# Designing a minibinder against RPB4

The target is RPB4, a subunit of DNA-directed RNA polymerase II. Its binding site is a largely hydrophobic surface of helices and loops, interspersed with charged residues.

Target sequence: VLTEQEEDSSQLQFPQEFESAETLLNSEVHMLLEHRKSQNENADDEQELSEVFMKTLNYTQRFSRFKNRETITSVRGLLLQKDLHKFELASLANLCPETAEEAKALVPSLEGRFEDEDLQQVLEDIQTKRSFQ

Starting binder, 78 residues: SAESFLDLLGMSREEARAFFEFFFGPASEKAIDAFIRFLAGDEEALEEFLEELENASEEEKSIFLFFYLFYLEFKPSQ

The two are predicted to dock like this:
């Protein structure tokens, strides 16, 4: 019984049905919601968007770091070239830290896996892509 | 009693269902129903949800995963 379940730190086994799923960024969820909103408007003007839909749209917009699909794809492509777990990738893209020190503080699993210079370059590349969006 | 994940989001079950149904459309109704019951604290609904998830598109699975991860972050510690 003492597998230290309470210290299991909210770790749960992922159901295998999610192994093929992507860990969506806040920006990606926001774009999907915007797309659904546009589809609703173009279908005809009958449906009012629910309050819950609007709350979710506003939340994801507030925390969205990227404005368009091209930028998101570019950032994902950049990050996929690195040896990152998909949760680390999503965290870095969602948070967009400015320095390697900040990144390691926010995503501790990065500690000891990257040279600070390499991590710093990745973060700067992300900021460059954000500046051209 | 205990707060459900839906309570933390400020959503009733009916509001959550309307959100997912609008977002995914009718083809995923059973998966949506099971997921809502799971988020509301019915842990036995998880198995039913996973069975229905097998028929979901990759986009639908990714959206469900997004909300499942929020659930894991806010659930009581084990």
């Amino acid at each position: 019984v003492l597998t230290e379940q309470e210290e299991d730190s909210s770790q749960l086994q992922f159901p295998q049905e999610f192994e093929s799923a992507e860990t969506l960024l806040n920006s990606e969820v926001h774009m999907l919601l915007e797309h659904r909103k546009s589809q609703n408007e173009n279908a005809d003007d009958e449906q009012e968007l629910s309050e819950v839909f609007m709350k979710t749209l506003n939340y994801t917009q507030r925390f969205s770091r990227f404005k368009n699909r091209e930028t998101i794809t570019s950032v994902r492509g950049l990050l996929l070239q690195k040896d990152l777990h998909k949760f680390e990738l999503a965290s870095l893209a969602n948070l967009c830290p400015e320095t390697a020190e900040e990144a390691k503080a926010l995503v501790p699993s990065l500690e000891g896996r990257f040279e600070d210079e390499d991590l710093q370059q990745v973060l700067e590349d992300i900021q460059t892509k954000r500046s051209f969006q | 009693s205990a707060e459900s994940f839906l309570d933390l989001l400020g959503m009733s079950r009916e509001e959550a269902r309307a959100f997912f149904e609008f977002f995914f459309g009718p083809a995923s109704e059973k998966a949506i129903d099971a997921f809502i019951r799971f988020l509301a604290g019915d842990e036995e609904a998880l198995e039913e949800f996973l069975e229905e998830l097998e028929n979901a598109s990759e986009e639908e699975k990714s959206i469900f995963l997004f909300f499942y991860l929020f659930y894991l972050e806010f659930k009581p510690s084990q």

Computation, not experiment, underlies every structure and every effect on binding described here.

Initially, binder helix 2 lies against target L33, V52 and F53, while helices 4 and 5 meet around target F18. Each candidate carries mutations in the best binder so far, called the parent sequence, and replaces it only if it does better.

## Helix 2 and the contacts around target F18

Would K61F make the complex more or less stable? Less stable, by prediction. Binder K61, on helix 5, only grazes target E17, F18, S20 and A21, yet the phenylalanine variant has no reliable bound structure. Such light contacts do not explain the loss.

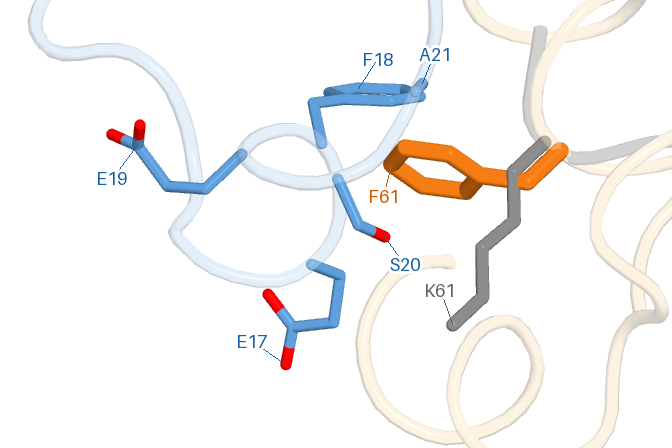
K61F laid onto the parent's pose, with the old side chain gray, the new one orange and target E17 through A21 blue. In every panel, a dashed line is a polar contact in that particular model; a bond that most other predictions lack is treated as absent in the text.

Is this F19Y candidate worth synthesizing for tighter binding? No, it is predicted to bind worse. Binder F19, on helix 2, rests against target L33, V52, F53 and T56, and the variant cannot be placed confidently. In this parent sequence, burying the added hydroxyl may cost more than it returns.

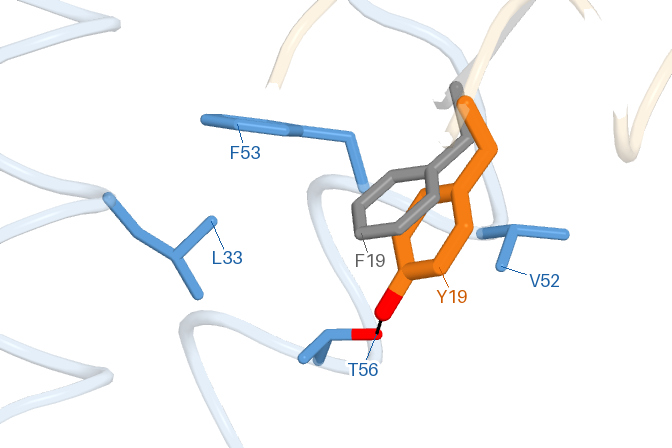
F19Y beside target L33, V52, F53 and T56.

Does F23I tend to improve or spoil binding? It improves predicted binding and joins the parent sequence. On helix 2, isoleucine gives up the ring's packing against target R36 but keeps the backbone hydrogen bond to it and the contact with target L33. Binder E59 gains a salt bridge to target R36, and binder F67 reaches target T56, so the smaller hydrophobic side chain may let the helices settle differently.

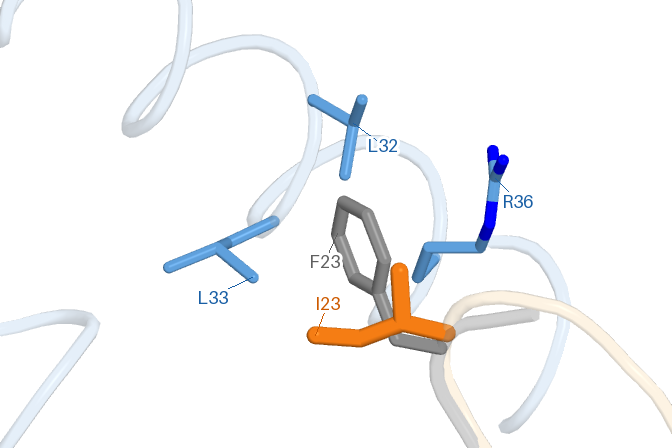
F23I beside target L32, L33 and R36.

Does F19Y+I23Y+L50E+I63Y enhance binding? No, computed binding falls sharply, leaving no dependable pose. In the parent sequence, F19 meets target V52, F53 and T56, I23 target L33, L50 target P15 and E17, and I63 target L32. Crowding by the tyrosines or repulsion from target E17 could be responsible, but the effects cannot be separated.

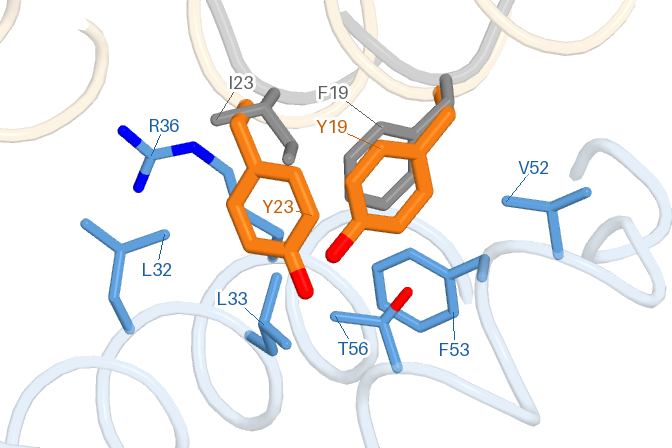
F19Y and I23Y laid onto the parent's pose, near target L33, R36, V52 and F53.

Is F19H+L53D+S62Y+Y68A deleterious to binding? Yes, severely so in the prediction, and its placement is uncertain. Besides changing binder F19, it removes binder L53 and Y68, which both cover target F18, and binder S62, which hydrogen-bonds to the backbone of target E22. Lost hydrophobic cover is one plausible cause among several.

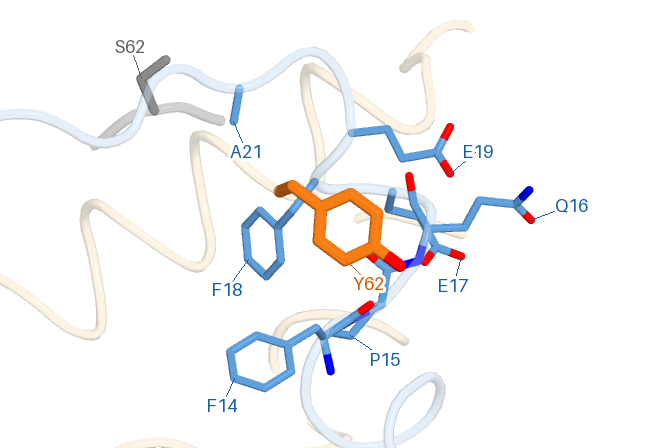
S62Y laid onto the parent's pose, with target F14 through E19 and A21.

If the binder carried L50H+E58N+L65I+F67N, would binding get stronger? No, it is expected to weaken greatly. Binder L65 nestles among target F18, A21, T23 and F87, while L50 touches target P15 and E17, F67 meets target T56, and E58 only brushes target S20. No trustworthy pose emerges, perhaps because several hydrophobic contacts change together.

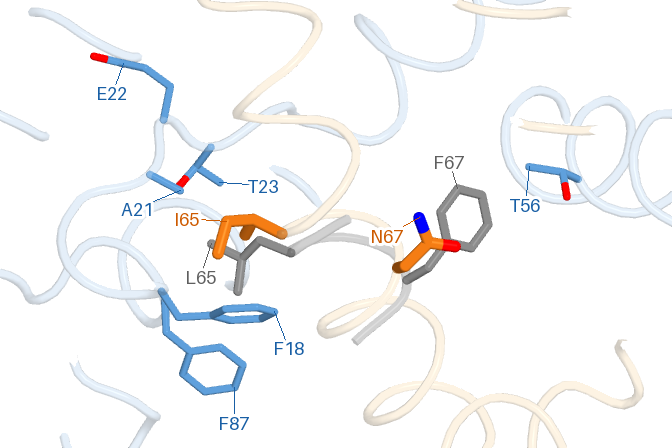
L65I and F67N with target F18, A21, T23, T56 and F87.

Would S62A+L69A leave the complex more or less stable? The modelled complex is less stable, with no well-defined arrangement. On helix 5, alanine lacks the hydroxyl that binder S62 can offer target E22 and the reach of binder L69 toward target F14 and F87. Either loss could matter.

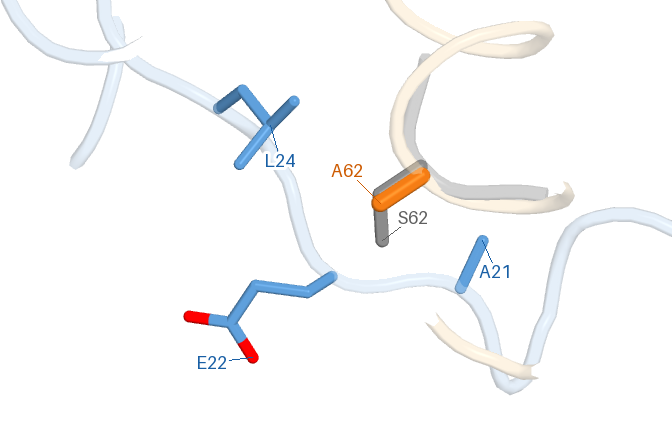
S62A beside target A21, E22 and L24.

Is F19Y worth making now that the parent sequence carries I23? No, predicted binding is far worse. Binder F19 still sits against target V52, F53 and T56, and the tyrosine variant again lacks a credible pose. These surroundings apparently do not accommodate the hydroxyl either.

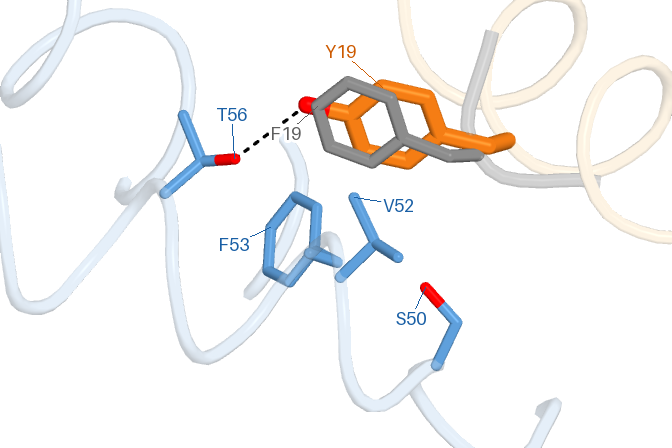
F19Y beside target S50, V52, F53 and T56.

## The loop after helix 2

Is S28P likely to improve or spoil binding? It improves computed binding and is carried forward. Neither residue touches the target steadily, and the salt bridge between binder E59 and target R36 disappears, so contacts do not explain the gain. Proline may stiffen the loop in a useful shape.

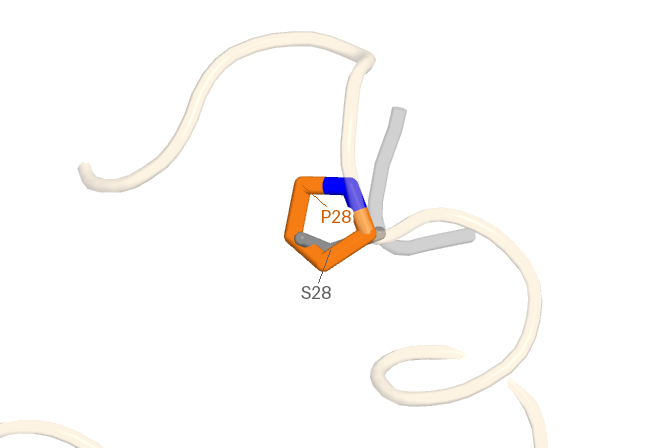
S28P, with no target residue close enough to draw.

## The central hydrophobic face

Does F49L+S62F enhance binding? No, it greatly reduces predicted binding, and no convincing complex results. It removes the ring of binder F49 from target F18 and puts a bulky group where binder S62 bonds to the target E22 backbone. Both changes could contribute.

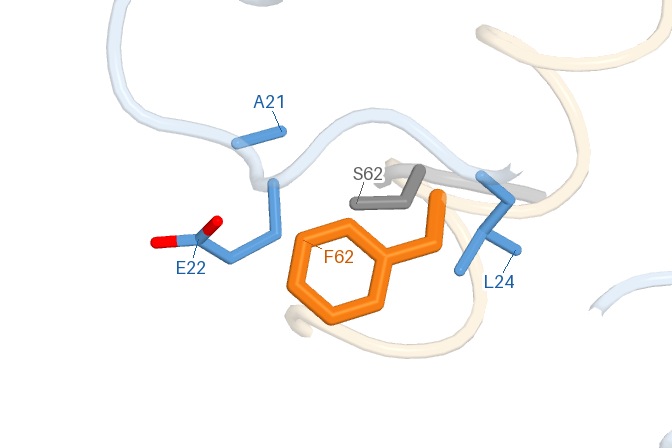
S62F beside target A21, E22 and L24.

Is E54K+F66W deleterious? No, it is predicted to be advantageous, and both mutations enter the parent sequence. Binder F66 touches just target V29, whereas the larger tryptophan also reaches target L24, Y59 and T60 and hydrogen-bonds to target N26. On helix 4, binder E54 has no steady contact, but lysine lies against target E17, whose negative charge should suit it. Neither mutation can be credited alone.

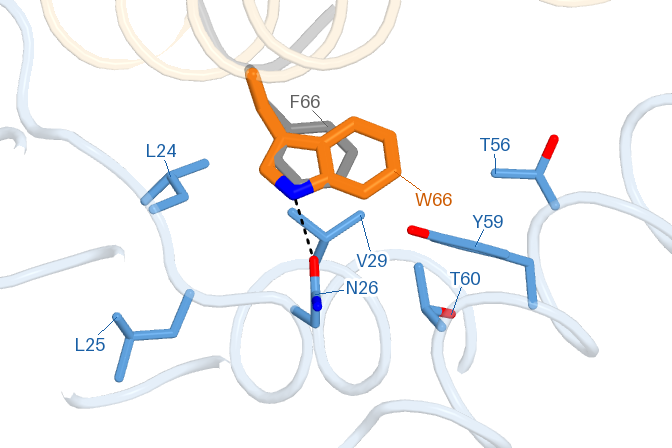
F66W among target L24, N26, V29, Y59 and T60.

With F22A+L65F, would binding get stronger? No, it is expected to weaken. Binder F22 spans target R36, N40, L49 and F53, while alanine scarcely reaches that arginine. Phenylalanine at binder position 65 trades target F87 for F14, and binder F67 leaves target T56. The missing helix 2 ring is a likely cause, though it is not tested alone.

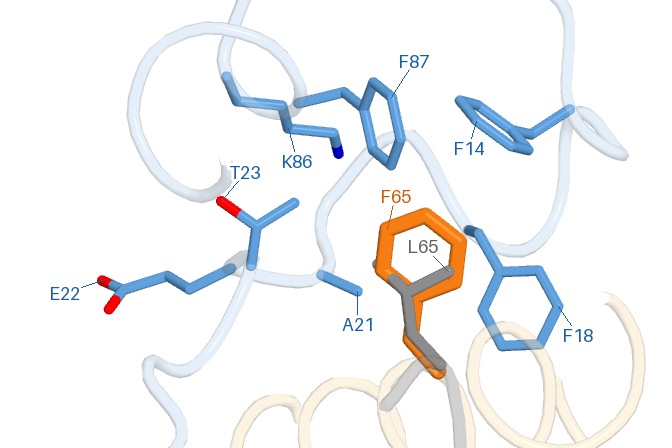
L65F among target F14, F18, A21, T23 and F87.

Would S62R make the complex more or less stable? Less stable, as computed. Arginine still lies against target E22 and L24 but loses serine's hydrogen bond to the target backbone. Binder F64 gains contact with target F18, while binder L53 loses target E17. A small hydrogen-bonding residue seems to fit best, consistent with the earlier candidates that replace this serine.

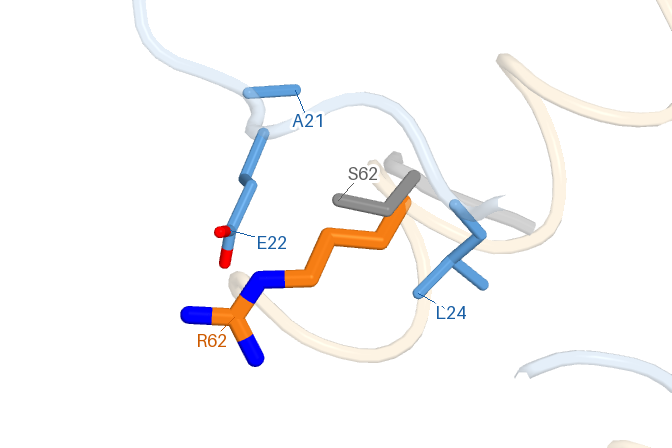
S62R beside target A21, E22 and L24.

Is F49A worth synthesizing for tighter binding? No, it is predicted to bind far worse. Binder F49, on helix 4, presses against target F18, and trimming it to a methyl group leaves no reliable pose. The ring probably supports that aromatic contact, the binder's own fold, or both.

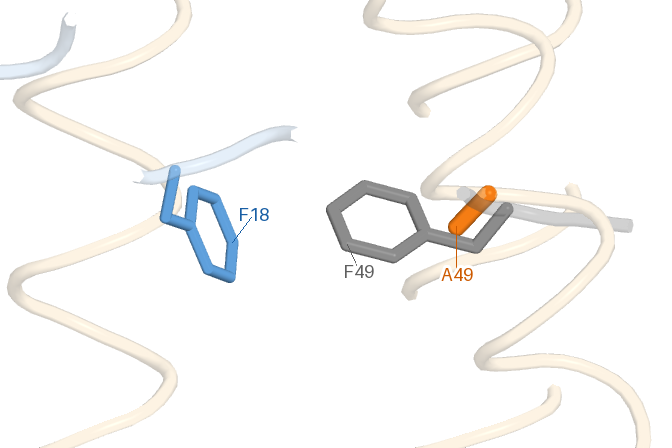
F49A beside target F18.

Does F19Y+P76R tend to improve or spoil binding? It improves modelled binding, and both mutations are kept. Binder Y19 retains the contacts with target V52, F53 and T56 and adds a hydrogen bond to that threonine. Binder F67 leaves target T56, binder F64 gains target F18, and position 76 has no steady contact before or after. Since F19Y alone loses twice, its hydroxyl may pay off only alongside R76 or the mutations adopted in between.

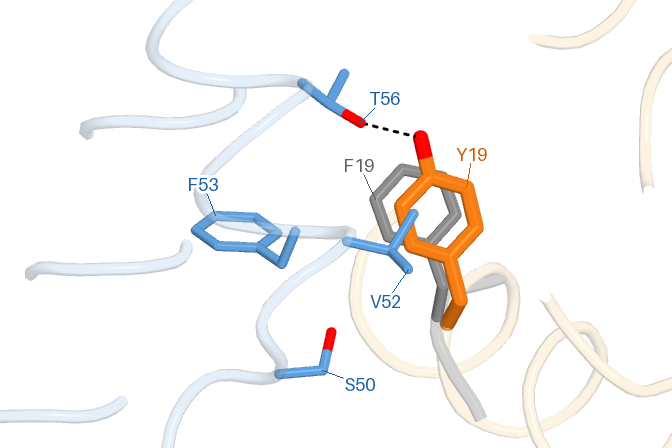
F19Y with target S50, V52, F53 and T56.

Does F49M+I63W enhance binding? No, predicted binding drops steeply. Tryptophan extends binder position 63 from target L32 to L24, V29 and L33 as well, but methionine hardly reaches target F18. Although binder L50 picks up that ring, binder L53 and K54 lose target E17, and binder Y19 stops packing against target T56. Given the F49A result, losing that phenylalanine is the likelier cause.

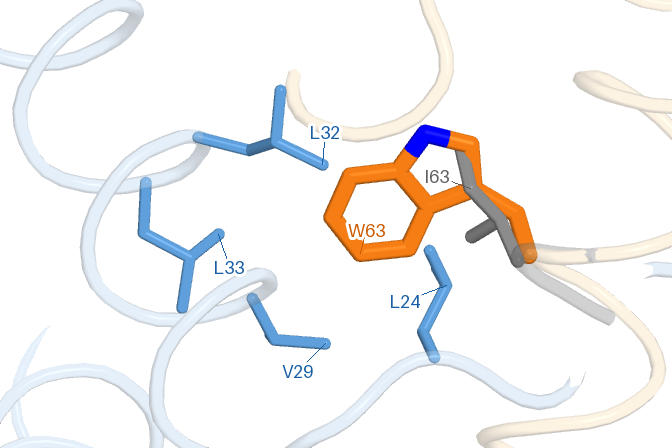
I63W among target L24, V29, L32 and L33.

## Helix 1 and the rim of the interface

Is S4I+L46F+E73P+K75R deleterious to binding? No, it is computed to be advantageous and becomes the parent sequence. None of the replaced residues touches the target steadily. Now binder I4 lies across target K55, T56 and Y59, and binder F46 meets target P15. Binder S1 also gains target Y59, and binder D7 gains target V52 and K55, while binder P73 and R75 make no lasting contact. A wider hydrophobic interface plausibly explains the gain, but no mutation is isolated.

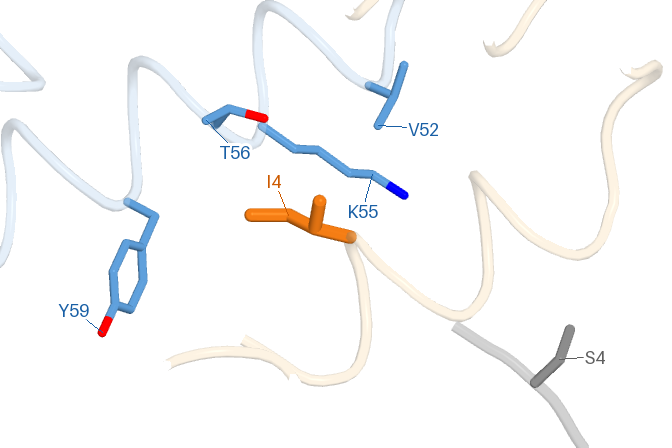
S4I, with the old binder laid onto the new pose, near target V52, K55, T56 and Y59.

If the binder carried R37K+E44K, would binding strengthen? No, predicted binding stays about the same, so the parent sequence stands. These positions, on helices 3 and 4, have no steady target contact before or after. Packing of binder D7 against target K55 and binder Y68 against target P15 is lost at no evident cost.

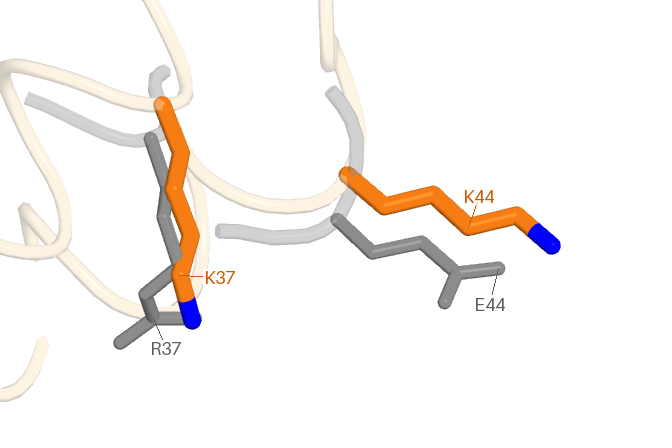
R37K and E44K, with no target residue near enough to draw.

Would E47K make the complex more or less stable? About equally stable, by prediction, and it is not kept. Neither side chain at this helix 4 position engages the target consistently, which probably explains why reversing the charge matters little.

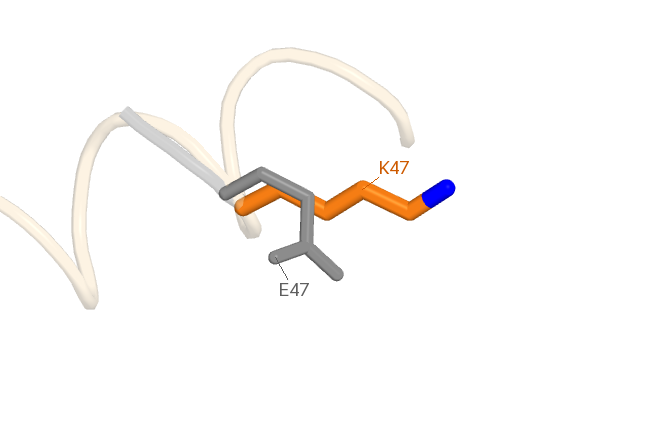
E47K, with no target residue within drawing range.

## What the RPB4 surface wants

The best design carries S4I+F19Y+F23I+S28P+L46F+E54K+F66W+E73P+K75R+P76R. It is predicted to bind far better than the starting binder, with a confidently modelled interface.

Final sequence: SAEIFLDLLGMSREEARAYFEFIFGPAPEKAIDAFIRFLAGDEEAFEEFLEELKNASEEEKSIFLWFYLFYLPFRRSQ

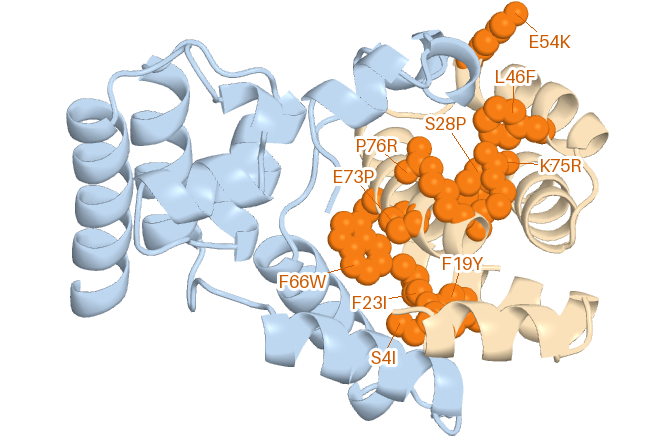
The whole final complex, with the target pale blue, the binder pale orange and side chains that differ from the start as orange spheres.

The predictions favor hydrophobic cover around target F18, supplied by binder F49, L53, F64, L65 and Y68, with the clearest evidence for phenylalanine at 49. On helix 5, they favor a small serine at 62, bonded to the target E22 backbone, and designs with tryptophan at 66, which combines broad packing with a hydrogen bond to target N26.

On helix 2, the favored binder keeps a ring at 22 and takes isoleucine at 23. Tyrosine at 19 depends on context, and appears in an improved design where it bonds to target T56. Hydrophobic residues at binder positions 4 and 46, lysine at 54 and proline at 28 also accompany predicted gains.

The predictions argue against shrinking binder F49, enlarging S62, putting phenylalanine at 61, or making several hydrophobic contacts polar at once. Charge reversals away from the interface offer no expected benefit.